# An antibody Fv against ribosomal protein bL21

The target is the bacterial large ribosomal subunit protein bL21.

Target sequence: MYAVVETGGKQYRVAPGQKVRVDRLEGELGSEVTLDHVLVVVDDNHNLTAGNPTVAGAVVSARIVEQHRERKVLVFKYAKRKRRRVKTGSRHYYTTLHIGEIRN

Starting antibody Fv, heavy chain then light chain, each numbered sequentially from its own first residue: VH: EVKLHQSGAELVNPGASVKISCKAPGYNIEEQMIEWVKQRPGHGLEWIGEILSIIGFINYNEKFKDKATFTADTSSNTAYMQLSSLTSDDSAVYYCAKDLADYWGQGTTVTVSS VL: DIELTQSPSSMYASLGERVTITCKASQDINGYLNWFQQKPGKSPKTLIYHTNKLNDGVPSRFSGSGSGQDYSLIISSLEFEDMGIYYCLQTDEYPFTFGGGTKLELK

The predicted pose of the binder on its target:
């Protein structure tokens, strides 16, 4: 059984017991979170249920196990005129989740 | 019972591209997690990545990120993998699989000639 | 990347013999391990998923066990059609990775 969840505008494949790195979520280490934007659930019989846009009543429980801050990442962007390149430094924060149960 | 059907063998020149198709008769391809796998003697099996097109979910193995491109066409009910800038290292058998825990395609042999 | 080490890399066994093939992961993979059989010239076929779940149409002489980093595929009584190469696969962490294979040959 696994699900595809959306958080922070990105999609993640998750299954019970996995550790999954996502874009930053608020919360202290050890706190519980509920992921309620479940796009897809695939059961142990390989049956897929897709949401429109989410699967009604589906939630994924998780616990925050790490809060990470990576080194600065240079972001390369086209300037408004396309002949000018702009380099920006940004911090990339992420959260490691320990996935609990998928309720559907 | 669902069976994955892949396009036939390809003999291609270095530097060219190839597009391998994968069909899942009896199922809507966009509602399947389609996995792509490379098999080469001496290198075993390598996971290339996966696509679940109904939600636009695509995840590549970083090793293949600049080599492989996944698409799906709902009108033809077909998933595709395109391999670009082919070299002799790309000569292999390529499989599509449904969910890695279910069915595999018959494989597509790609041979890159000189 | 998670490395999977299969043992043995090849073996000979007699019909009716109990065969055990092992797969050791470089880290805890939480039971997210599948087993595949591949016969010469054929595509892989899934035998076992999620450590010990028997795939449809797979003979009951196949079983799986394990936890953490250590997993096994067991053939309780070897049949002639069981000759081939066996692979493990982990699906706990991207990228998904395969073991190097175990070639099973008739003695």
């Amino acid at each position: 059984m696994y699900a595809v969840v959306e958080t922070g505008g990105k999609q993640y494949r998750v299954a019970p017991g996995q550790k999954v790195r996502v874009d930053r979520l608020e919360g202290e280490l050890g706190s519980e979170v509920t992921l309620d934007h479940v796009l897809v659930v695939v059961d142990d019989n390989h049956n897929l249920t897709a949401g429109n846009p989410t699967v009604a009543g589906a939630v994924v429980s998780a616990r925050i196990v790490e809060q990470h801050r990576e080194r600065k990442v240079l972001v390369f962007k086209y300037a408004k005129r396309k002949r000018r390149r702009v380099k920006t430094g940004s911090r990339h924060y992420y959260t490691t989740l320990h996935i609990g149960e998928i309720r559907n | 019972e669902v069976k994955l059907h892949q396009s036939g063998a390809e003999l291609v020149n270095p530097g060219a591209s190839v597009k391998i198709s994968c069909k899942a008769p009896g199922y809507n391809i966009e509602e399947q997690m389609i996995e792509w796998v490379k098999q080469r003697p001496g290198h075993g099996l390598e996971w290339i990545g996966e696509i679940l097109s109904i939600i636009g979910f695509i995840n590549y193995n970083e090793k293949f990120k600049d080599k492989a491109t996944f698409t799906a066409d709902t009108s033809s009910n077909t998933a595709y993998m395109q391999l670009s800038s082919l070299t002799s290292d790309d000569s292999a058998v390529y499989y599509c699989a449904k969910d890695l825990a279910d069915y595999w395609g018959q494989g597509t042999t790609v041979t890159v000639s000189s | 990347d998670i490395e999977l080490t299969q043992s043995p890399s090849s073996m000979y066994a007699s019909l009716g013999e109990r065969v055990t093939i092992t797969c050791k992961a470089s880290q805890d993979i939480n039971g997210y391990l599948n087993w595949f059989q591949q016969k010469p010239g054929k595509s892989p076929k899934t035998l076992i998923y999620h450590t010990n779940k028997l795939n449809d149409g797979v003979p009951s002489r196949f079983s799986g066990s394990g936890s953490g980093q250590d997993y096994s595929l067991i053939i309780s009584s070897l049949e002639f059609e069981d000759m081939g190469i066996y692979y493990c696969l982990q699906t706990d962490e991207y990228p998904f990775t395969f073991g190097g294979g175990t070639k099973l040959e008739l003695k």

The structures and binding outcomes described here are all computed from modelled complexes of target and antibody; none has been measured.

## Heavy position 52 and the light CDR-L3 loop

The first variant carries one mutation, heavy L52F in CDR-H2. It is predicted to bind much more weakly, so the starting design remains the best design so far. Heavy L52 rests against target V40 and L48, a greasy pair on the target's strands. With phenylalanine the model cannot place the residue reliably, so no replacement contact can be read. A plausible reason is size: the aromatic ring is bulkier than the leucine it replaces.

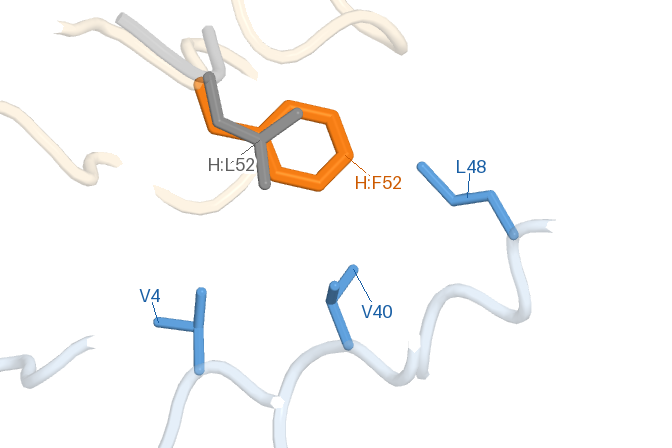
Heavy L52F, with the old side chain in gray, the new one in orange and target residues V4, V40 and L48 in blue. These views use one predicted model apiece and draw its polar contacts as dashes; the text counts only contacts that most of the models share.

The next variant turns to the light chain with D92N in CDR-L3. The mutation is predicted to be harmless, with binding about level with the best design so far, and it is not carried forward. Light D92 bonds to target Q18 through its own backbone, and N92 does the same. Since the side chain is not what makes this contact, losing its charge probably matters little.

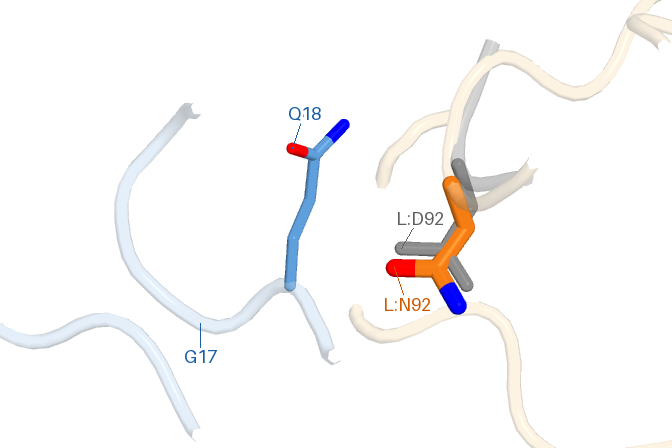
Light D92N, with target residues G17 and Q18.

The third variant combines four mutations: heavy L100D in CDR-H3 with light T91S, D92N and Y94F in CDR-L3. Together they are computed to be favorable, and this variant becomes the best design so far. Heavy L100 has no steady contact with the target, whereas D100 forms a salt bridge with target R13 and lies against H46. Heavy D99 leaves target Y2 for H46, and the salt bridge between heavy E35 and R13 is lost. On the light chain, S91 keeps the backbone hydrogen bond to Q18, N92 now only grazes G17, Q18 and K19, and F94 still stacks on R13. The new pairing of opposite charges at D100 may well help, but the four mutations are not separated here.

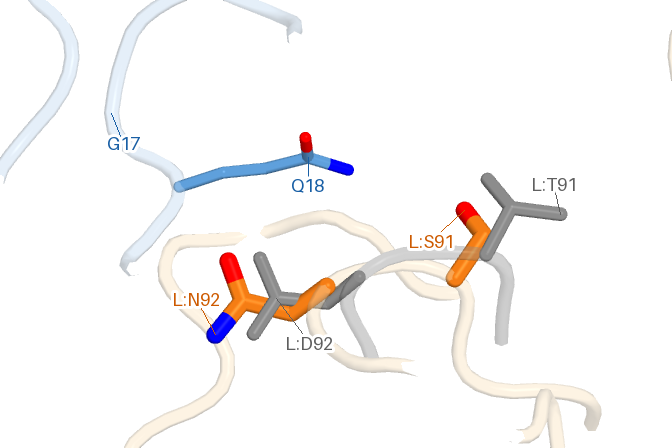
Light T91S and D92N, with target residues G17 and Q18.

## Heavy CDR-H3 and the neighboring CDR-H2 loop

One of those new residues is now tested alone, with heavy D100G. Predicted binding is weaker, and D100 stays. Glycine has no side chain to offer, so both the salt bridge with target R13 and the contact with H46 disappear. The model partly compensates: heavy E35 regains its salt bridge with R13, and heavy D102 hydrogen-bonds to H46. Those gains do not appear to make up for the missing acid at position 100.

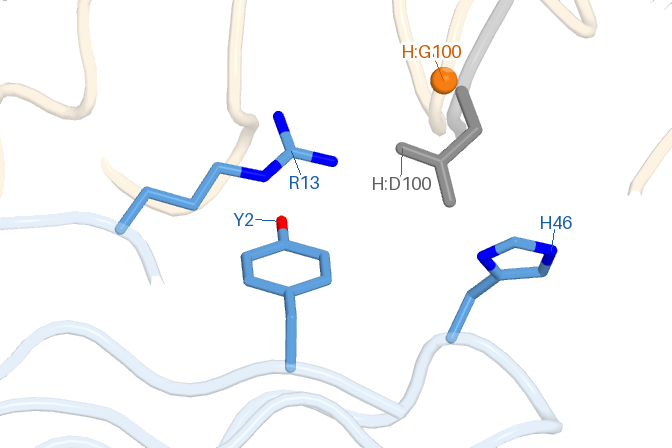
Heavy D100G, with target residues Y2, R13 and H46.

Heavy position 52 comes up again with L52T. This variant is expected to be a much weaker binder, and L52 is kept. Leucine's contacts with target V40 and L48 cannot be traced in the variant, because the model gives no dependable placement for T52. Threonine is smaller and more polar than leucine, which probably suits two hydrophobic neighbors poorly. Together with L52F, this suggests that both the size and the greasy character of leucine count here.

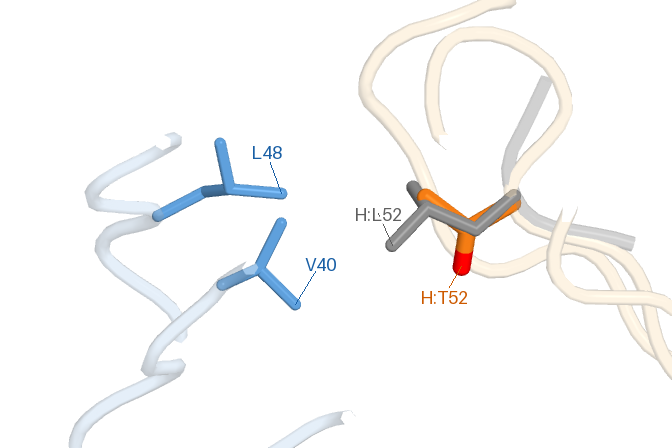
Heavy L52T, laid onto the earlier design's pose, with target residues V40 and L48.

Two positions along in CDR-H2, the next mutation is heavy I54G. It is predicted to be harmful, and I54 remains in the best design so far. Isoleucine makes only light contact with target A50, and glycine makes no steady contact at all. Elsewhere, light N30 switches its side-chain hydrogen bond from the backbone of G17 to that of P16, and light F96 comes to rest on R13. The likely cost is the loss of a hydrophobic side chain, though the original contact is so slight that it explains the result only in part.

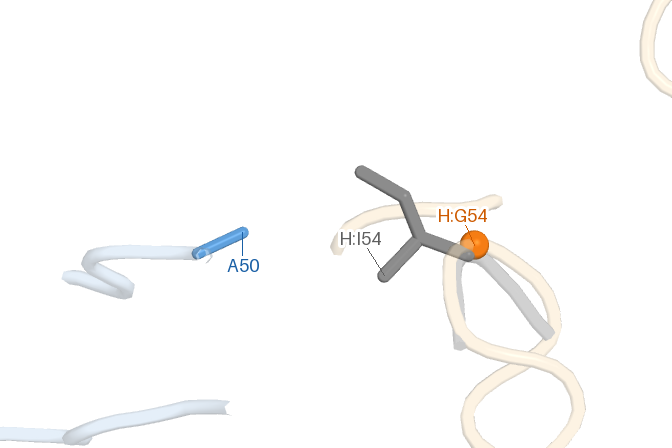
Heavy I54G, with target residue A50.

Another variant changes both acids of CDR-H3, with heavy D99V and D100L. It is predicted to bind more weakly, and both aspartates are retained. Heavy D99 sits against target H46, a contact V99 does not keep. Heavy D100 gives up its salt bridge with R13, and L100 merely brushes that arginine. Heavy M33 also loses its contact with Y2, and light N30 its packing on G17. Trading negative charge for greasy side chains beside a positively charged arginine is a reasonable explanation, but the two mutations cannot be told apart.

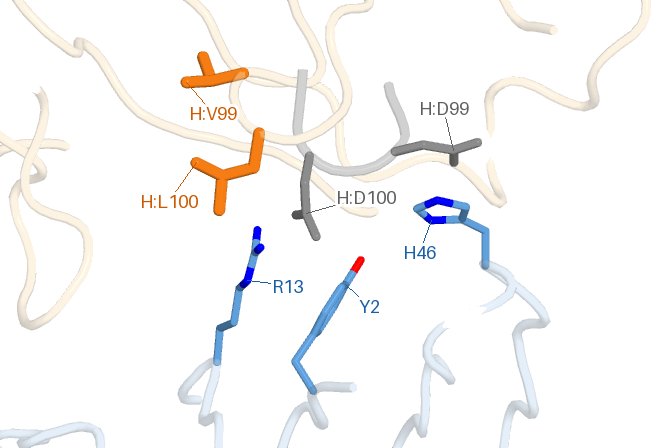
Heavy D99V and D100L, with target residues Y2, R13 and H46.

## The CDR-H2 turn and its acidic neighbor

Heavy position 54 returns with I54L. This time predicted binding is stronger, and L54 is carried forward in the new best design so far. The change in contacts is small: isoleucine touches target A50 lightly, while leucine touches both L48 and A50, again lightly. The two side chains are the same size and equally hydrophobic, differing only in shape, so the contacts offer little to account for the gain.

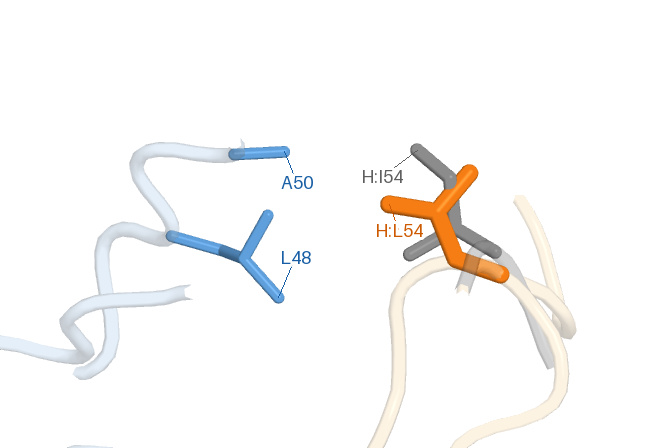
Heavy I54L, with target residues L48 and A50.

The following variant pairs heavy E31D in CDR-H1 with heavy L54Y in CDR-H2. The pair is computed to be strongly unfavorable, and neither mutation is kept. Heavy E31 and its replacement D31 both make only slight contact with target L48. Heavy Y54 packs more firmly on A50 than L54 does, but no longer reaches L48. On contacts alone this looks like an even trade, so the size of the loss is not explained, and the pair does not show which mutation is responsible.

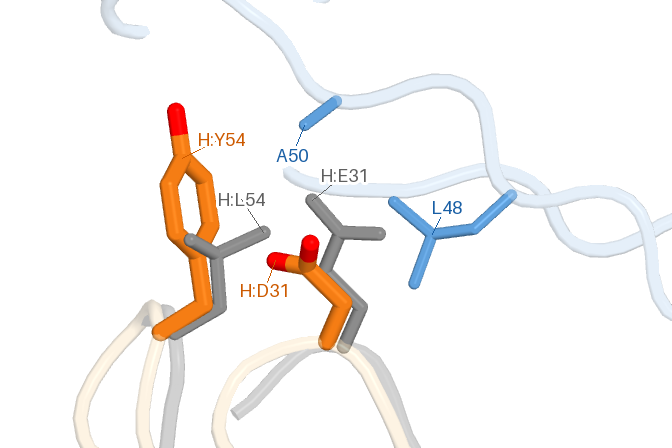
Heavy E31D and L54Y, with target residues L48 and A50.

At the start of CDR-H2, heavy E50Q replaces an acid with its neutral counterpart. The variant is expected to be a weaker binder, and E50 stays in place. Glutamate forms a salt bridge with target R13; glutamine, nearly the same size, only skims it. Light S91 also loses its backbone hydrogen bond to Q18. Because the two side chains are so alike in size, the missing negative charge is the most likely reason.

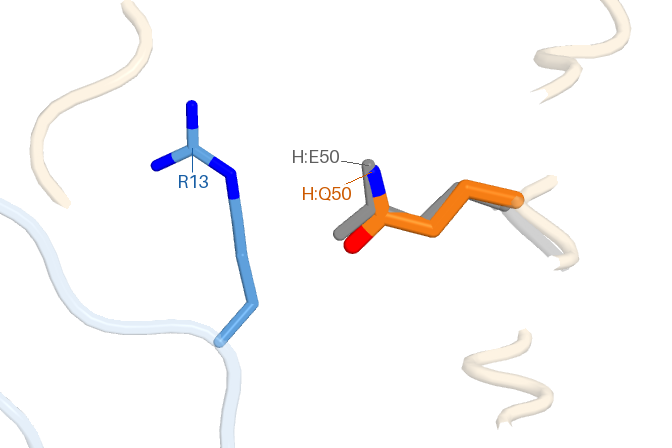
Heavy E50Q, with target residue R13.

Heavy L54Y is then tried without its earlier partner. By itself it is predicted to be harmful, though less severely than when joined with E31D, and L54 remains. As before, Y54 packs on target A50 and gives up the light touch on L48. A firmer contact does not bring stronger predicted binding here; tyrosine's larger, more polar side chain may simply suit the spot less well than leucine. The comparison also hints that E31D adds to the loss in the paired variant.

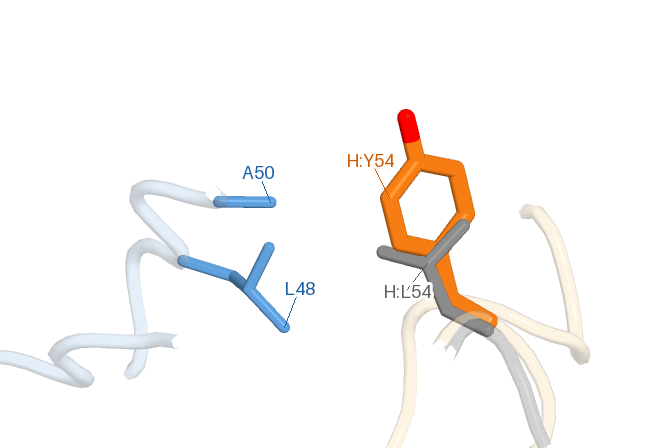
Heavy L54Y, with target residues L48 and A50.

## Charge at heavy position 100 and the wider CDR-H2 surface

The next variant joins heavy G56A in CDR-H2 to heavy D100Y in CDR-H3. Predicted binding is much weaker, and the best design so far is unchanged. Heavy A56 grazes target Q11 just as G56 does. Heavy Y100 lies against R13 but cannot form the salt bridge that D100 makes, and the contact with H46 goes too. Heavy L54 settles more firmly on L48 without rescuing the variant. The lost charge pairing is a likely contributor, yet the share owed to G56A is unknown.

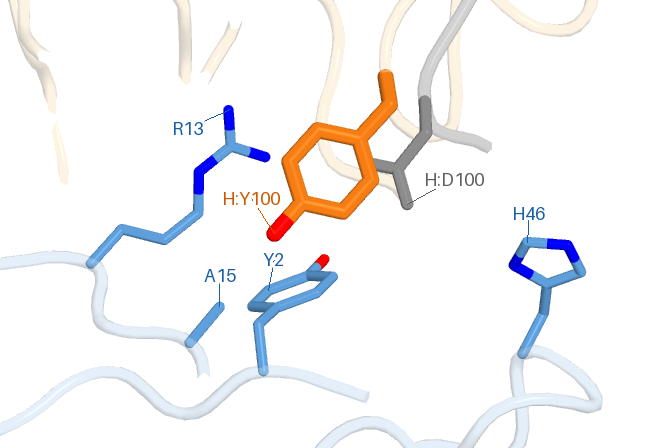
Heavy D100Y, with target residues Y2, R13, A15 and H46.

Four mutations then arrive at once: heavy L52Q and L54Y in CDR-H2, heavy D99F in CDR-H3 and light S91I in CDR-L3. The combination is predicted to bind far more weakly, and none of it is kept. The model finds no trustworthy placement for any of the four new residues, so their contacts cannot be compared with the old ones. What is at stake is the packing of L52 on target V40 and L48, the contact of D99 with H46 and the backbone bond from S91 to Q18. Putting polar glutamine beside hydrophobic V40 and L48 is a plausible problem, but the blame cannot be divided.

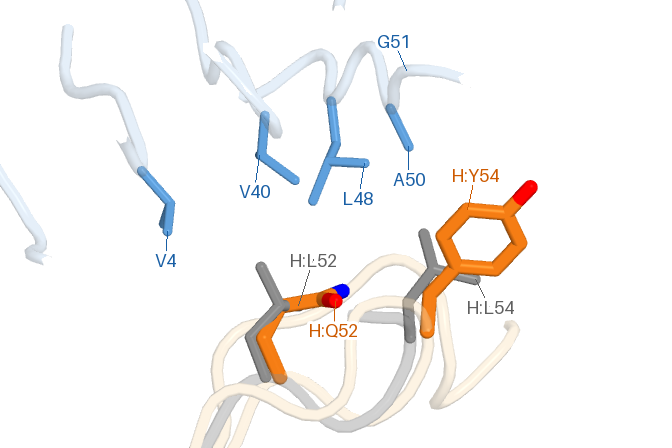
Heavy L52Q and L54Y, with target residues V4, V40, L48, A50 and G51.

Farther along CDR-H2, heavy F57Y is combined with light N55M in CDR-L2. This variant is predicted to bind about as well as the best design so far, which is left as it is. Heavy F57 packs on target V4, Q11, Y12 and R13, and Y57 keeps all four contacts while its backbone gains a hydrogen bond to Q11. Light position 55 has no steady contact with either residue. Heavy D102 also gains a hydrogen bond to H46, while L52 loses its contact with V40 and D100 its contact with H46. Both side chains at heavy 57 are aromatic and similar in size, which fits the even result.

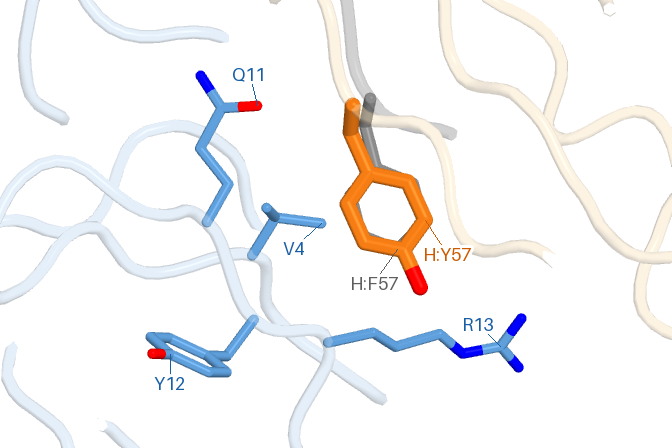
Heavy F57Y, with target residues V4, Q11, Y12 and R13.

Heavy position 100 is next given the opposite charge, with D100R. The mutation is computed to be unfavorable, and the aspartate is kept. In place of a salt bridge with target R13 and packing on H46, R100 has only faint contact with M1 and R13. Light N92 gains a backbone hydrogen bond to Q18, which does not offset the change. Two positive charges near each other would be expected to repel, a likely reason for the loss.

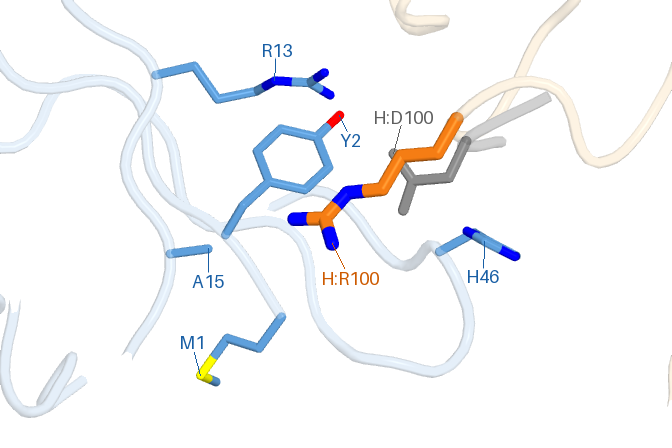
Heavy D100R, with target residues M1, Y2, R13, A15 and H46.

## CDR-H1 and the outer contacts of CDR-H2

A further variant pairs heavy E31R in CDR-H1 with heavy A101I in CDR-H3. It is predicted to bind more tightly, and both mutations are carried forward in the new best design so far. Heavy E31 makes only a glancing contact with target L48, while the side chain of R31 hydrogen-bonds to that residue's backbone. Heavy position 101 has no steady contact before or after. Heavy E35 also recovers its salt bridge with R13. Arginine's longer side chain may help it reach the target, but the two mutations are never separated, so I101 could also play a part.

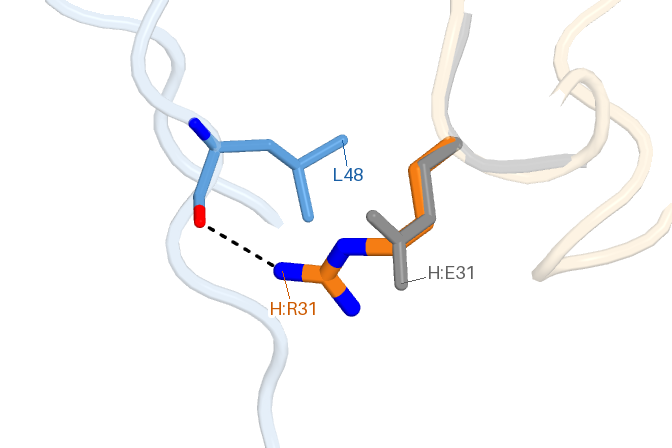
Heavy E31R, with target residue L48.

Heavy F57Y is now tested alone. It is predicted to make no real difference, and F57 stays. Tyrosine again packs on target V4, Q11, Y12 and R13, with an added backbone hydrogen bond to Q11. The extra bond brings no clear predicted benefit, and the position seems content with either aromatic residue.

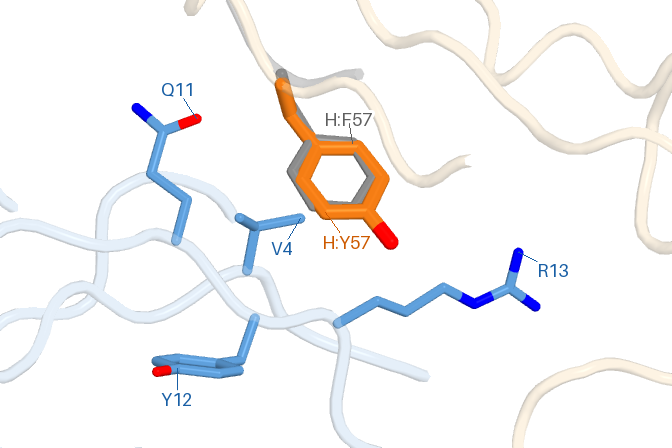
Heavy F57Y, with target residues V4, Q11, Y12 and R13.

Another variant makes four mutations: heavy I55V and F57Y in CDR-H2, heavy D100Y in CDR-H3 and light F94M in CDR-L3. Together they are expected to give a weaker binder, and the best design so far stands. Heavy V55 still packs on target L39 and V40 but loses its contact with V4 and its backbone hydrogen bond to Q11. Heavy Y57 holds its usual packing. Heavy Y100 lies on Y2 and R13 in place of the salt bridge, and light M94 stays against R13. New contacts from heavy R31 to L48 and light F96 to R13 do not compensate. F57Y is neutral when alone, so the loss more likely lies with the other three, perhaps with the missing charge at heavy 100.

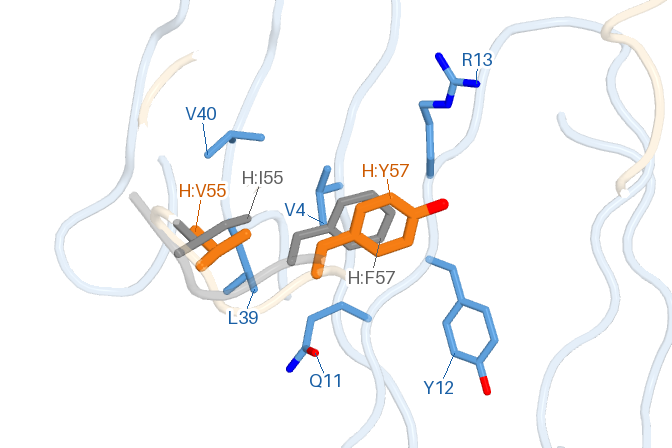
Heavy I55V and F57Y, with target residues V4, Q11, Y12, R13, L39 and V40.

## The best design and what this target wants

The best design overall is the one that adds heavy E31R and A101I. Relative to the start it carries heavy E31R, I54L, L100D and A101I, and light T91S, D92N and Y94F. It is predicted to bind far more tightly than the starting design.

Best design, heavy chain then light chain: VH: EVKLHQSGAELVNPGASVKISCKAPGYNIERQMIEWVKQRPGHGLEWIGEILSLIGFINYNEKFKDKATFTADTSSNTAYMQLSSLTSDDSAVYYCAKDDIDYWGQGTTVTVSS VL: DIELTQSPSSMYASLGERVTITCKASQDINGYLNWFQQKPGKSPKTLIYHTNKLNDGVPSRFSGSGSGQDYSLIISSLEFEDMGIYYCLQSNEFPFTFGGGTKLELK

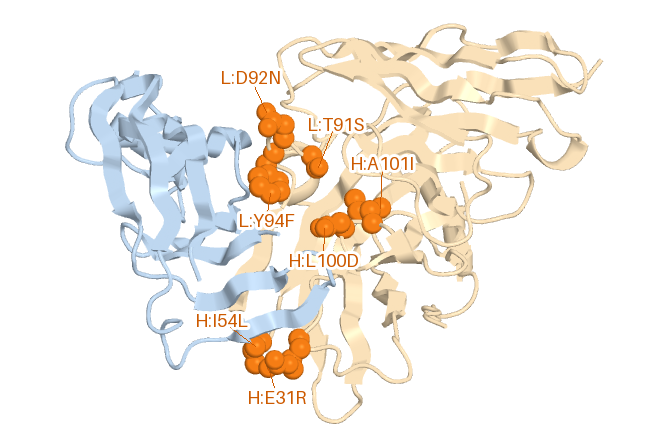
The whole final complex, with the target in pale blue, the binder in pale orange and the side chains that differ from the start as orange spheres.

The predictions favor negative charge around target R13. Heavy E50 and D100 both pair with it, and heavy E35 joins them in the best design. Neutralizing E50 alone weakens predicted binding, as does replacing D100 with glycine or arginine. Leucine and tyrosine at 100 also appear only in weaker variants, though always with other mutations.

Heavy position 52, facing target V40 and L48, favors leucine. Phenylalanine and threonine are each predicted to be severely harmful there, and glutamine appears only in a combination that fares just as badly. Heavy position 54 also favors leucine, ahead of isoleucine, with glycine and tyrosine weaker, although its contacts are too slight to say why. Heavy position 57 favors an aromatic residue, and phenylalanine and tyrosine serve about equally well.

Other preferences are less certain. Arginine at heavy 31 gains a bond to the backbone of L48, but its benefit is not separated from that of I101. On the light chain, asparagine and aspartate at 92 are interchangeable when tested in the starting design, while the effects of S91 and F94 are never isolated. Heavy M33 and light N30 and Y32 hold contacts with the target but are never varied, so their importance remains open.

For the next design, the predictions favor keeping the acids near R13, leaving leucine at heavy 52 and 54, and keeping an aromatic residue at heavy 57. They advise against neutral or positive side chains at heavy 100, and against bulky or polar ones at heavy 52. They also caution against judging a mutation by its contacts alone: tyrosine at heavy 54 packs more firmly on the target and is still predicted to bind more weakly.